Designing a nanobody against PqqD

The target is coenzyme PQQ synthesis protein D (PqqD) from Bacillota: MVVYDFFKDKIPRVIALKTRENEDFLIAESDGLDIFYLNETAKNFLELCDGKRKIEEIKEMFLKDYVIDENSLEQDIVNLIRDLQWKNIIRLEDKK

The starting binder is a nanobody of 125 residues: EVQLLESGGGLVQPGGSLRLSCAASGRSVSNLNMGWFRQAPGKGREFVATIRWYKGRTYYGDSVKGRFTISRDNSKNTAYLQMNSLRAEDTAVYYCAADHIFGLNYGRESGYQYWGQGTQVTVSS

In silico complex, binder last:
Amino acid sequence: MVVYDFFKDKIPRVIALKTRENEDFLIAESDGLDIFYLNETAKNFLELCDGKRKIEEIKEMFLKDYVIDENSLEQDIVNLIRDLQWKNIIRLEDKK
Amino acid sequence: EVQLLESGGGLVQPGGSLRLSCAASGRSVSNLNMGWFRQAPGKGREFVATIRWYKGRTYYGDSVKGRFTISRDNSKNTAYLQMNSLRAEDTAVYYCAADHIFGLNYGRESGYQYWGQGTQVTVSS
Repeated sequence: MVVYDFFKDKIPRVIALKTRENEDFLIAESDGLDIFYLNETAKNFLELCDGKRKIEEIKEMFLKDYVIDENSLEQDIVNLIRDLQWKNIIRLEDKK
Repeated sequence: EVQLLESGGGLVQPGGSLRLSCAASGRSVSNLNMGWFRQAPGKGREFVATIRWYKGRTYYGDSVKGRFTISRDNSKNTAYLQMNSLRAEDTAVYYCAADHIFGLNYGRESGYQYWGQGTQVTVSS
């Protein structure tokens, strides 16, 4: 996926001010005081956004752990990353 | 591209049952968060039910809990809404909705990327 190729080597880092969890989802609060509800799958992705892993590495971990085709996963990662950046939940850093 | 097509709407008496279907194409329902919303005349869209792609956990709006059941059949690539004990207030256009595996703001209209055209359900004596 061409759009995914622009992101695959970026290194996401969580910058949200506050996160908390209940049984069903992760609740994240951005610097703008907006509240966002994340499902378990989005929570698991966000936990890997540690400022150390490339998006491509996170994708490979998901392909290993979940039954999903690679093109669908790449598409969904792009959508998630764009949403999380727009909401100020993550920042993308360049590779080292 | 994901496309959704609802069917199964119609006229039913109060207390009756109806099953709605949402045929998906372009992607497996097992890799989609699926949902149902409804819109009564003169009102906004109301959340009805969702089934998560992973482990199939389900959630329902308060007005339909215990009466409606969302499910899916991966072999037919179809989601269903079984509606029991129907009431006049259930009269609405019912929309199938879907989102990618990373659900944000589920249970809200803004949390779904793909939408069907709707199917009318009318509950009347």

Residues are numbered sequentially along each chain, not by an antibody scheme. The site on the target combines a hydrophobic patch between helices, including Phe45, Leu73, Ile77 and Leu80, with a strand around Tyr37 and polar residues such as Asp24, Asn39 and Asp76. The binder's CDR3 lies across the patch and strand, flanked by CDR1 and CDR2. All structures and binding effects here are computed, and only experiments could confirm them. Each candidate is made from, and compared with, the working design, meaning the best so far.

What does I101L do in CDR3? The candidate ranks worse and is set aside. The binder's Ile101 rests against the target's Thr41, Ile68 and Asp76, while its backbone hydrogen bonds to Asn39 and Asp76. With leucine, no reliable pose emerges. The two side chains are the same size but branch at different carbons, so shape may matter here.

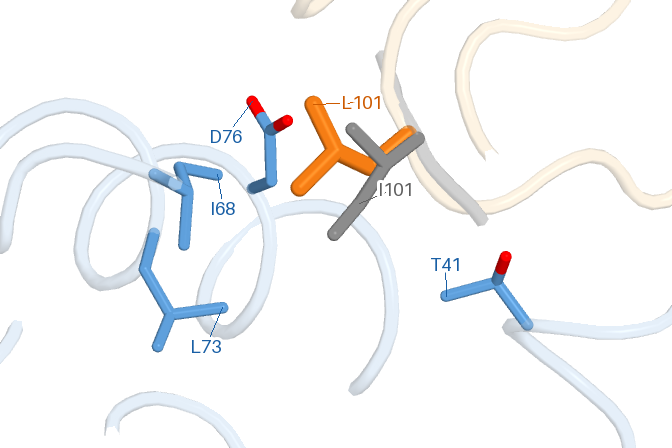
I101L near the target's Thr41, Ile68, Leu73 and Asp76, with the old side chain gray, the new one orange and target residues blue. Here and below, any dashes link polar atoms that lie close in one sampled model; the description keeps to bonds found in a majority of the models.

How does L104T fare, further along the loop? Predicted binding is essentially unchanged, and leucine stays. The binder's Leu104 touches the target's Leu38, Leu80 and Asp83. Threonine keeps only the packing on Leu38, but hydrogen bonds to Asp83 and Lys87. The polar gain seems to roughly offset the lost hydrophobic contact.

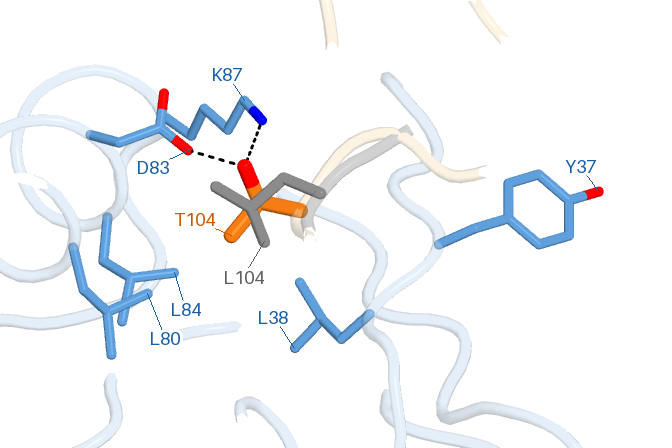
L104T beside the target's Leu38, Leu80, Asp83 and Lys87.

What happens with G103N? It ranks higher and becomes the working design. The binder's Asn103 keeps the backbone hydrogen bonds that glycine makes to the target's Asn39, and adds side-chain contact with that residue. Nearby, the binder's Leu104 and Tyr106 gain backbone bonds to the target's Tyr37, and Leu104 reaches Leu84. Replacing a flexible glycine may help settle the loop along the strand.

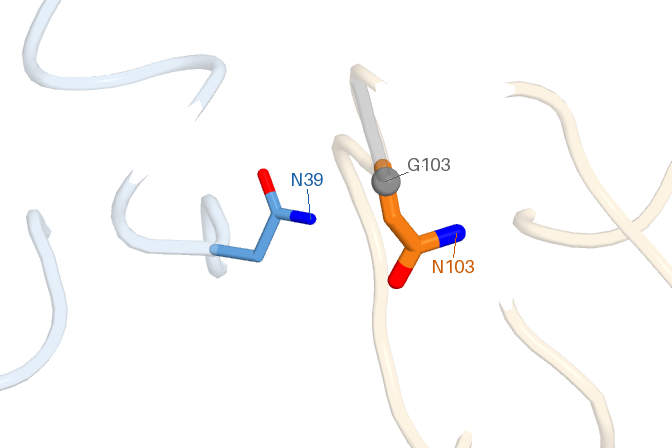
G103N next to the target's Asn39.

How does L104T behave alongside Asn103? It ranks lower, so the working design stands. Threonine again bonds to the target's Asp83 and Lys87, but now it gives up a backbone bond to Tyr37 and contact with Leu84, as well as the packing on Leu80. Leucine has more to lose in this setting, which could explain why the same exchange now carries a cost.

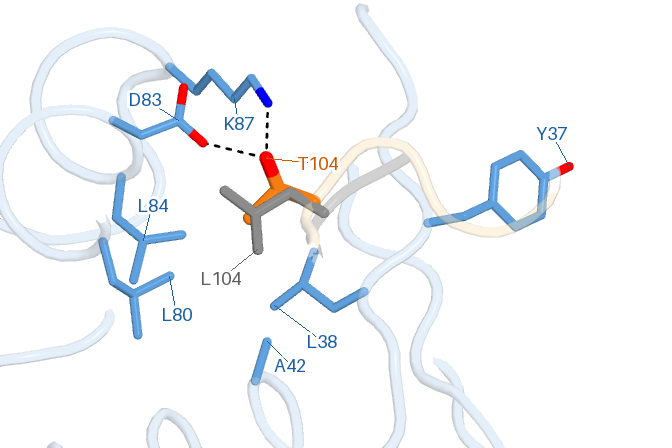
L104T among the target's Tyr37, Leu38, Leu80, Asp83, Leu84 and Lys87.

What about N105D? The result is a predicted loss, and asparagine is retained. Either residue at this CDR3 position makes the same backbone hydrogen bond to the target's Tyr37, so the contacts do not explain the difference. One possibility is the cost of bringing a charge to the interface without a partner.

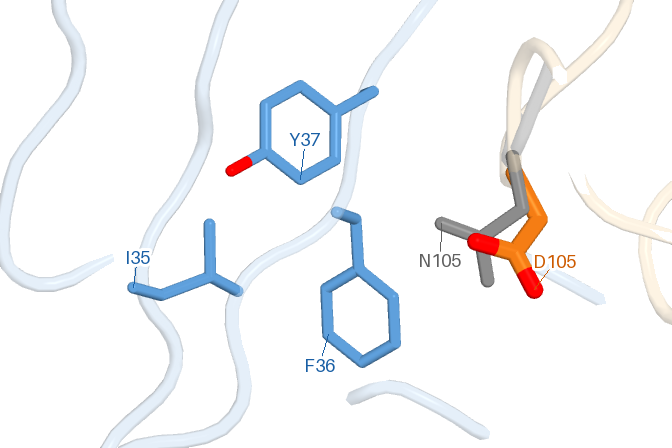
N105D by the target's Ile35, Phe36 and Tyr37.

And N33D, in CDR1? Predicted binding is much stronger, and the mutation joins the working design. The binder's Asn33 only grazes the target's Asn39, whereas aspartate hydrogen bonds to it. A charged carboxylate is a good acceptor for an amide's hydrogens, which may be the advantage. Elsewhere, the binder's Arg57 gains a bond to the backbone of the target's Glu23, and the binder's Tyr59 meets the target's Phe25.

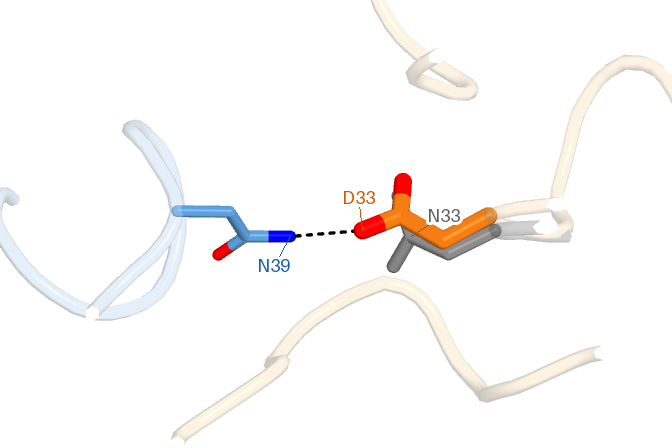
N33D facing the target's Asn39.

Where does L104T rank with Asp33 also present? It ranks worse and is not kept. As before, threonine trades the backbone bond to the target's Tyr37 and the packing on Leu80 and Leu84 for bonds to Asp83 and Lys87. The binder's Arg57 and Tyr59 also lose the contacts they have just gained. The new polar bonds apparently fall short of covering these losses.

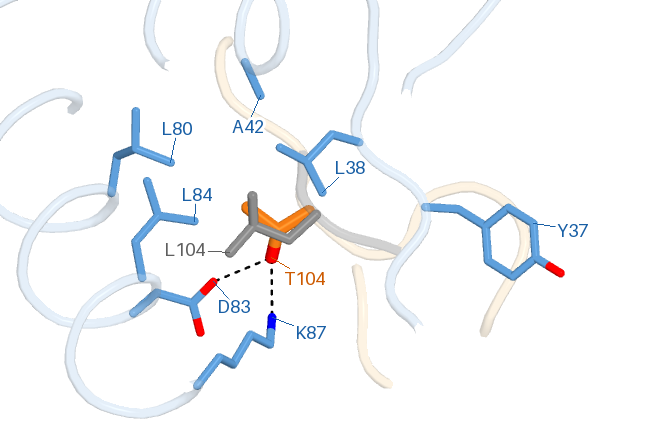
L104T with the target's Tyr37, Leu38, Leu80, Asp83, Leu84 and Lys87.

What follows from D33L? Predicted binding is greatly reduced, so aspartate stays. Leucine's side chain cannot hydrogen bond to the target's Asn39 and finds no lasting contact of its own. Other contacts rearrange: some form, but the binder's Arg27 loses its salt bridge to the target's Asp76, and the binder's Asn31 loses its bond to the target's Val67 backbone. Asp33 may therefore help position the rest of CDR1.

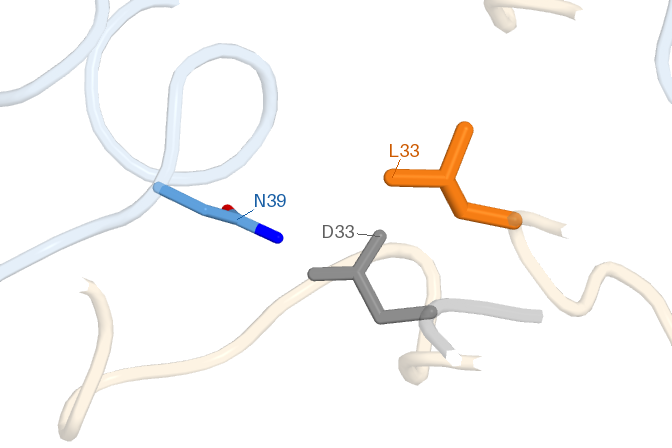
D33L near the target's Asn39.

How does F102N compare? It ranks far lower and is discarded. The binder's Phe102 sits in a pocket lined by the target's Thr41, Ala42, Phe45, Phe62, Leu73, Asp76, Ile77 and Leu80. With asparagine, the predicted pose is uncertain. A small polar amide probably can neither fill this largely hydrophobic space nor find enough bonding partners in it.

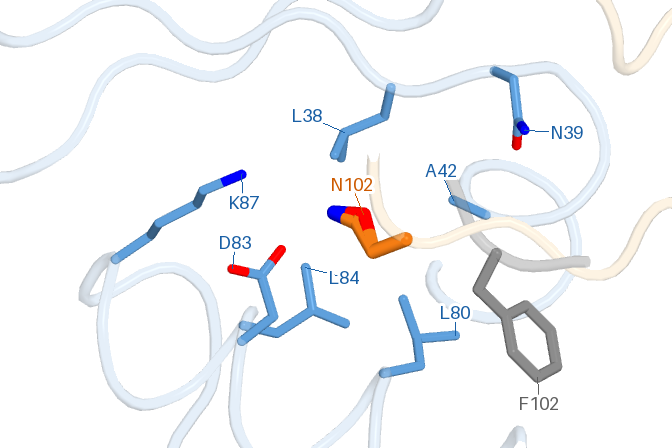
F102N shown with the target's Leu38, Asn39, Ala42, Leu80 and Leu84.

What is the effect of I101M? It brings a large predicted loss, and isoleucine remains. Methionine preserves the backbone bonds to the target's Asn39, Thr41 and Asp76, but leans on Leu73 in place of Ile68. The binder's Asn31 also loses touch with the target's Ile68. Together with the leucine result, this suggests that hydrophobicity alone is not enough at this position.

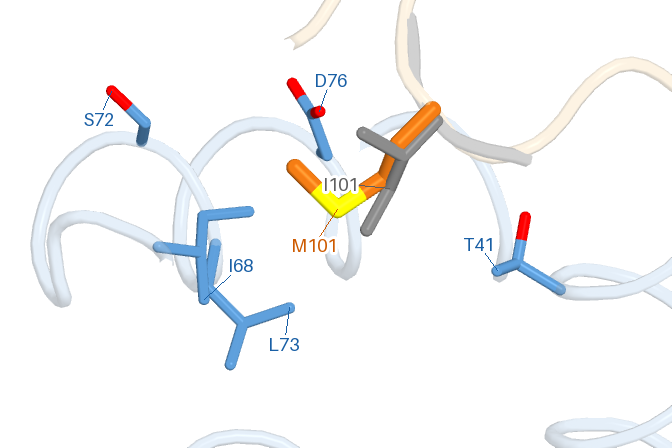
I101M among the target's Thr41, Ile68, Leu73 and Asp76.

What comes of Y54L/Y59L/Y106F, spanning CDR2 and CDR3? The candidate ranks much worse, and none of it is carried forward. The binder's Leu54 still contacts the target's Glu40 and Tyr66, but Leu59 hardly reaches Phe25. The binder's Phe106 keeps its backbone bond to the target's Tyr37 while moving from Phe25 to Asn39, and the binder's Ile101 loses hold of the target's Asp76. Reduced aromatic contact with Phe25 may contribute, though no single mutation can be blamed.

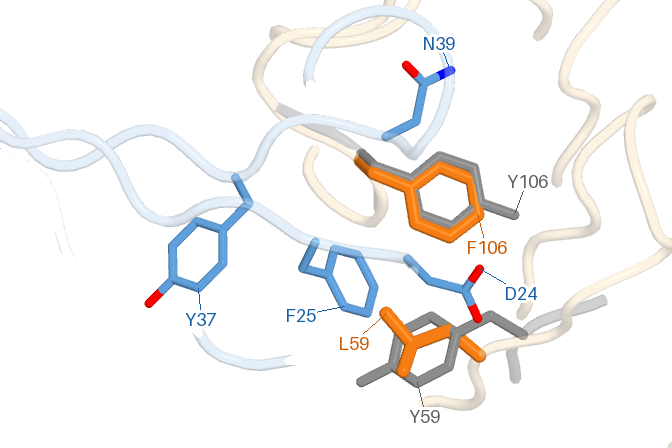
Y106F and Y59L near the target's Asp24, Phe25, Tyr37 and Asn39.

How about D33L/Y59R/R108I? Predicted binding is far weaker, and the working design is unchanged. The binder's Leu33 merely brushes the target's Asn39 and Thr41. The binder's Arg59 and Ile108 make no stable contacts, giving up tyrosine's packing on the target's Phe25 and arginine's hydrogen bond to Tyr37. D33L is very costly alone and could account for much of this, so the other two mutations are hard to judge.

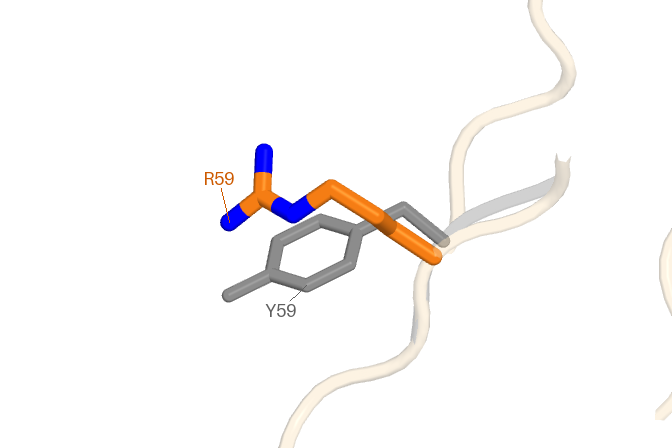
Y59R, with the old binder laid onto the new pose and no target residue close enough to draw.

What does W53S do in CDR2? It ranks far lower, so tryptophan is kept. The binder's Trp53 lies against the target's Thr41 and Tyr66 and hydrogen bonds to Thr41. Serine holds on to neither, and the binder's Ile101 loses its own backbone bond to that threonine. Serine can form hydrogen bonds, but it is probably too short to replace the broad indole ring.

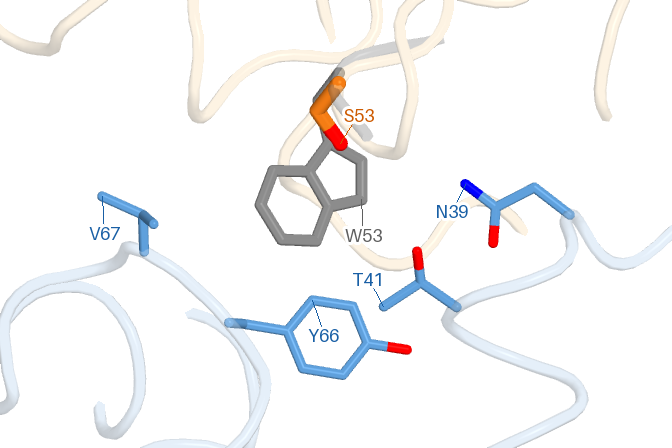
W53S beside the target's Asn39, Thr41, Tyr66 and Val67.

How does I101T turn out? This is a large predicted loss and is dropped. The binder shifts its pose, leaving Thr101 only faintly in touch with the target's Asn39 and Asp76, and CDR2 loses contacts with the target's Glu23, Asp24 and Phe25. Threonine branches like isoleucine but is smaller and more polar. Taken with leucine and methionine, it suggests that both isoleucine's shape and its nonpolar bulk matter.

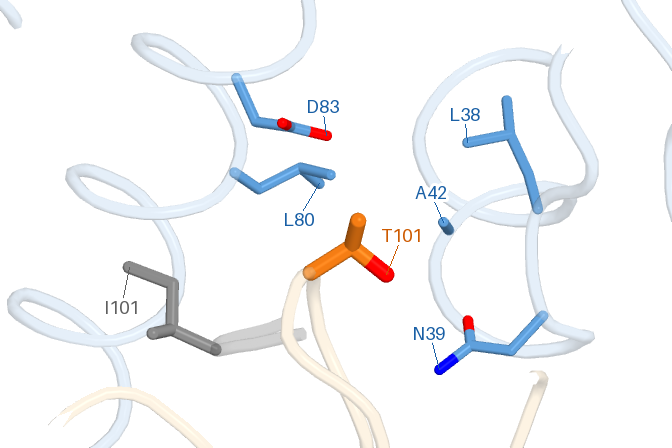
I101T, with the old binder laid onto the new pose, near the target's Leu38, Asn39, Ala42, Leu80 and Asp83.

What happens with L104T/Y106F/G107L, all in CDR3? Predicted binding is improved, and all three mutations enter the working design. The binder's Thr104 bonds to the target's Asp83 and Lys87, giving up leucine's packing and its backbone bond to Tyr37. The binder's Phe106 keeps its own bond to the target's Tyr37 and now lies against Phe25, Tyr37, Leu38 and Asn39. The binder's Leu107 also covers that tyrosine, where glycine has no steady contact, and the binder's Lys55 gains a salt bridge to the target's Glu40. Broader packing along the strand may compensate for removing Leu104, but the credit belongs to the combination.

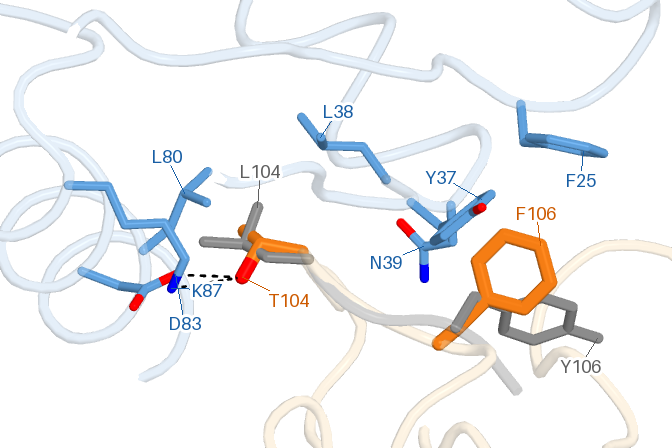
L104T and Y106F among the target's Phe25, Tyr37, Leu38, Asn39, Asp83 and Lys87.

What does D33N do in this setting? It ranks much worse, and Asp33 stays. Restoring the original asparagine removes the hydrogen bond to the target's Asn39. The binder's Asn31 also lets go of the target's Val67 and Ile68, and the new salt bridge to Glu40 disappears. Since asparagine and aspartate are nearly identical in size, the carboxylate appears to be what counts.

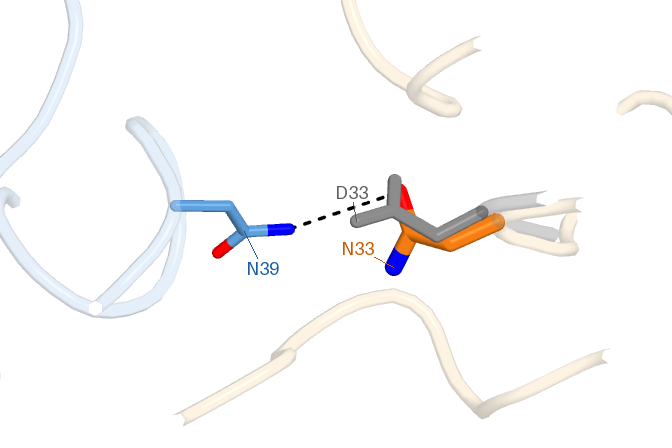
D33N opposite the target's Asn39.

And D33S? Predicted binding is sharply reduced, so the mutation is not adopted. Serine scarcely reaches the target's Asn39, and the binder's Arg27, Asn31 and Trp53 lose their polar links to the target's Asp76, Val67 and Thr41, respectively. Like asparagine and leucine, it seems unable to stand in for a charged acceptor.

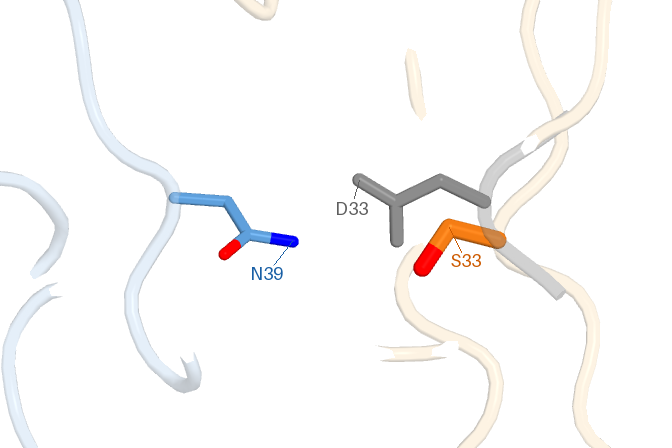
D33S near the target's Asn39.

The best design overall carries N33D/G103N/L104T/Y106F/G107L. It ranks far better than the start, and its interface is predicted with confidence.

Its sequence is: EVQLLESGGGLVQPGGSLRLSCAASGRSVSNLDMGWFRQAPGKGREFVATIRWYKGRTYYGDSVKGRFTISRDNSKNTAYLQMNSLRAEDTAVYYCAADHIFNTNFLRESGYQYWGQGTQVTVSS

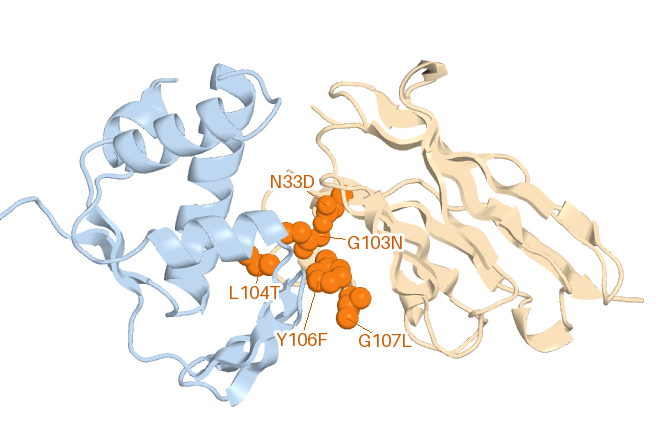
The whole final complex, with the target pale blue, the binder pale orange and the side chains that differ from the start as orange spheres.

What does this target want from a binder? The predictions favor a large hydrophobic ring at binder position 102 for the pocket between the helices, isoleucine at 101 against the target's Ile68 and Asp76, and tryptophan at 53 against Thr41 and Tyr66. The target's Asn39 is best met by aspartate at binder position 33 and asparagine at 103. Along the strand, the favored CDR3 makes backbone bonds to the target's Tyr37 and carries Thr104, Phe106 and Leu107 as a set. Around the edge, the binder's Arg27, Arg52, Lys55 and Arg57 pair with acidic target residues, though none is tested by mutation.

The predictions argue against small polar residues at binder positions 53 and 102, leucine, methionine or threonine at 101, neutral residues at 33 and aspartate at 105. They also disfavor L104T on its own once Asn103 is present, which shows how much a mutation's value can depend on its neighbors.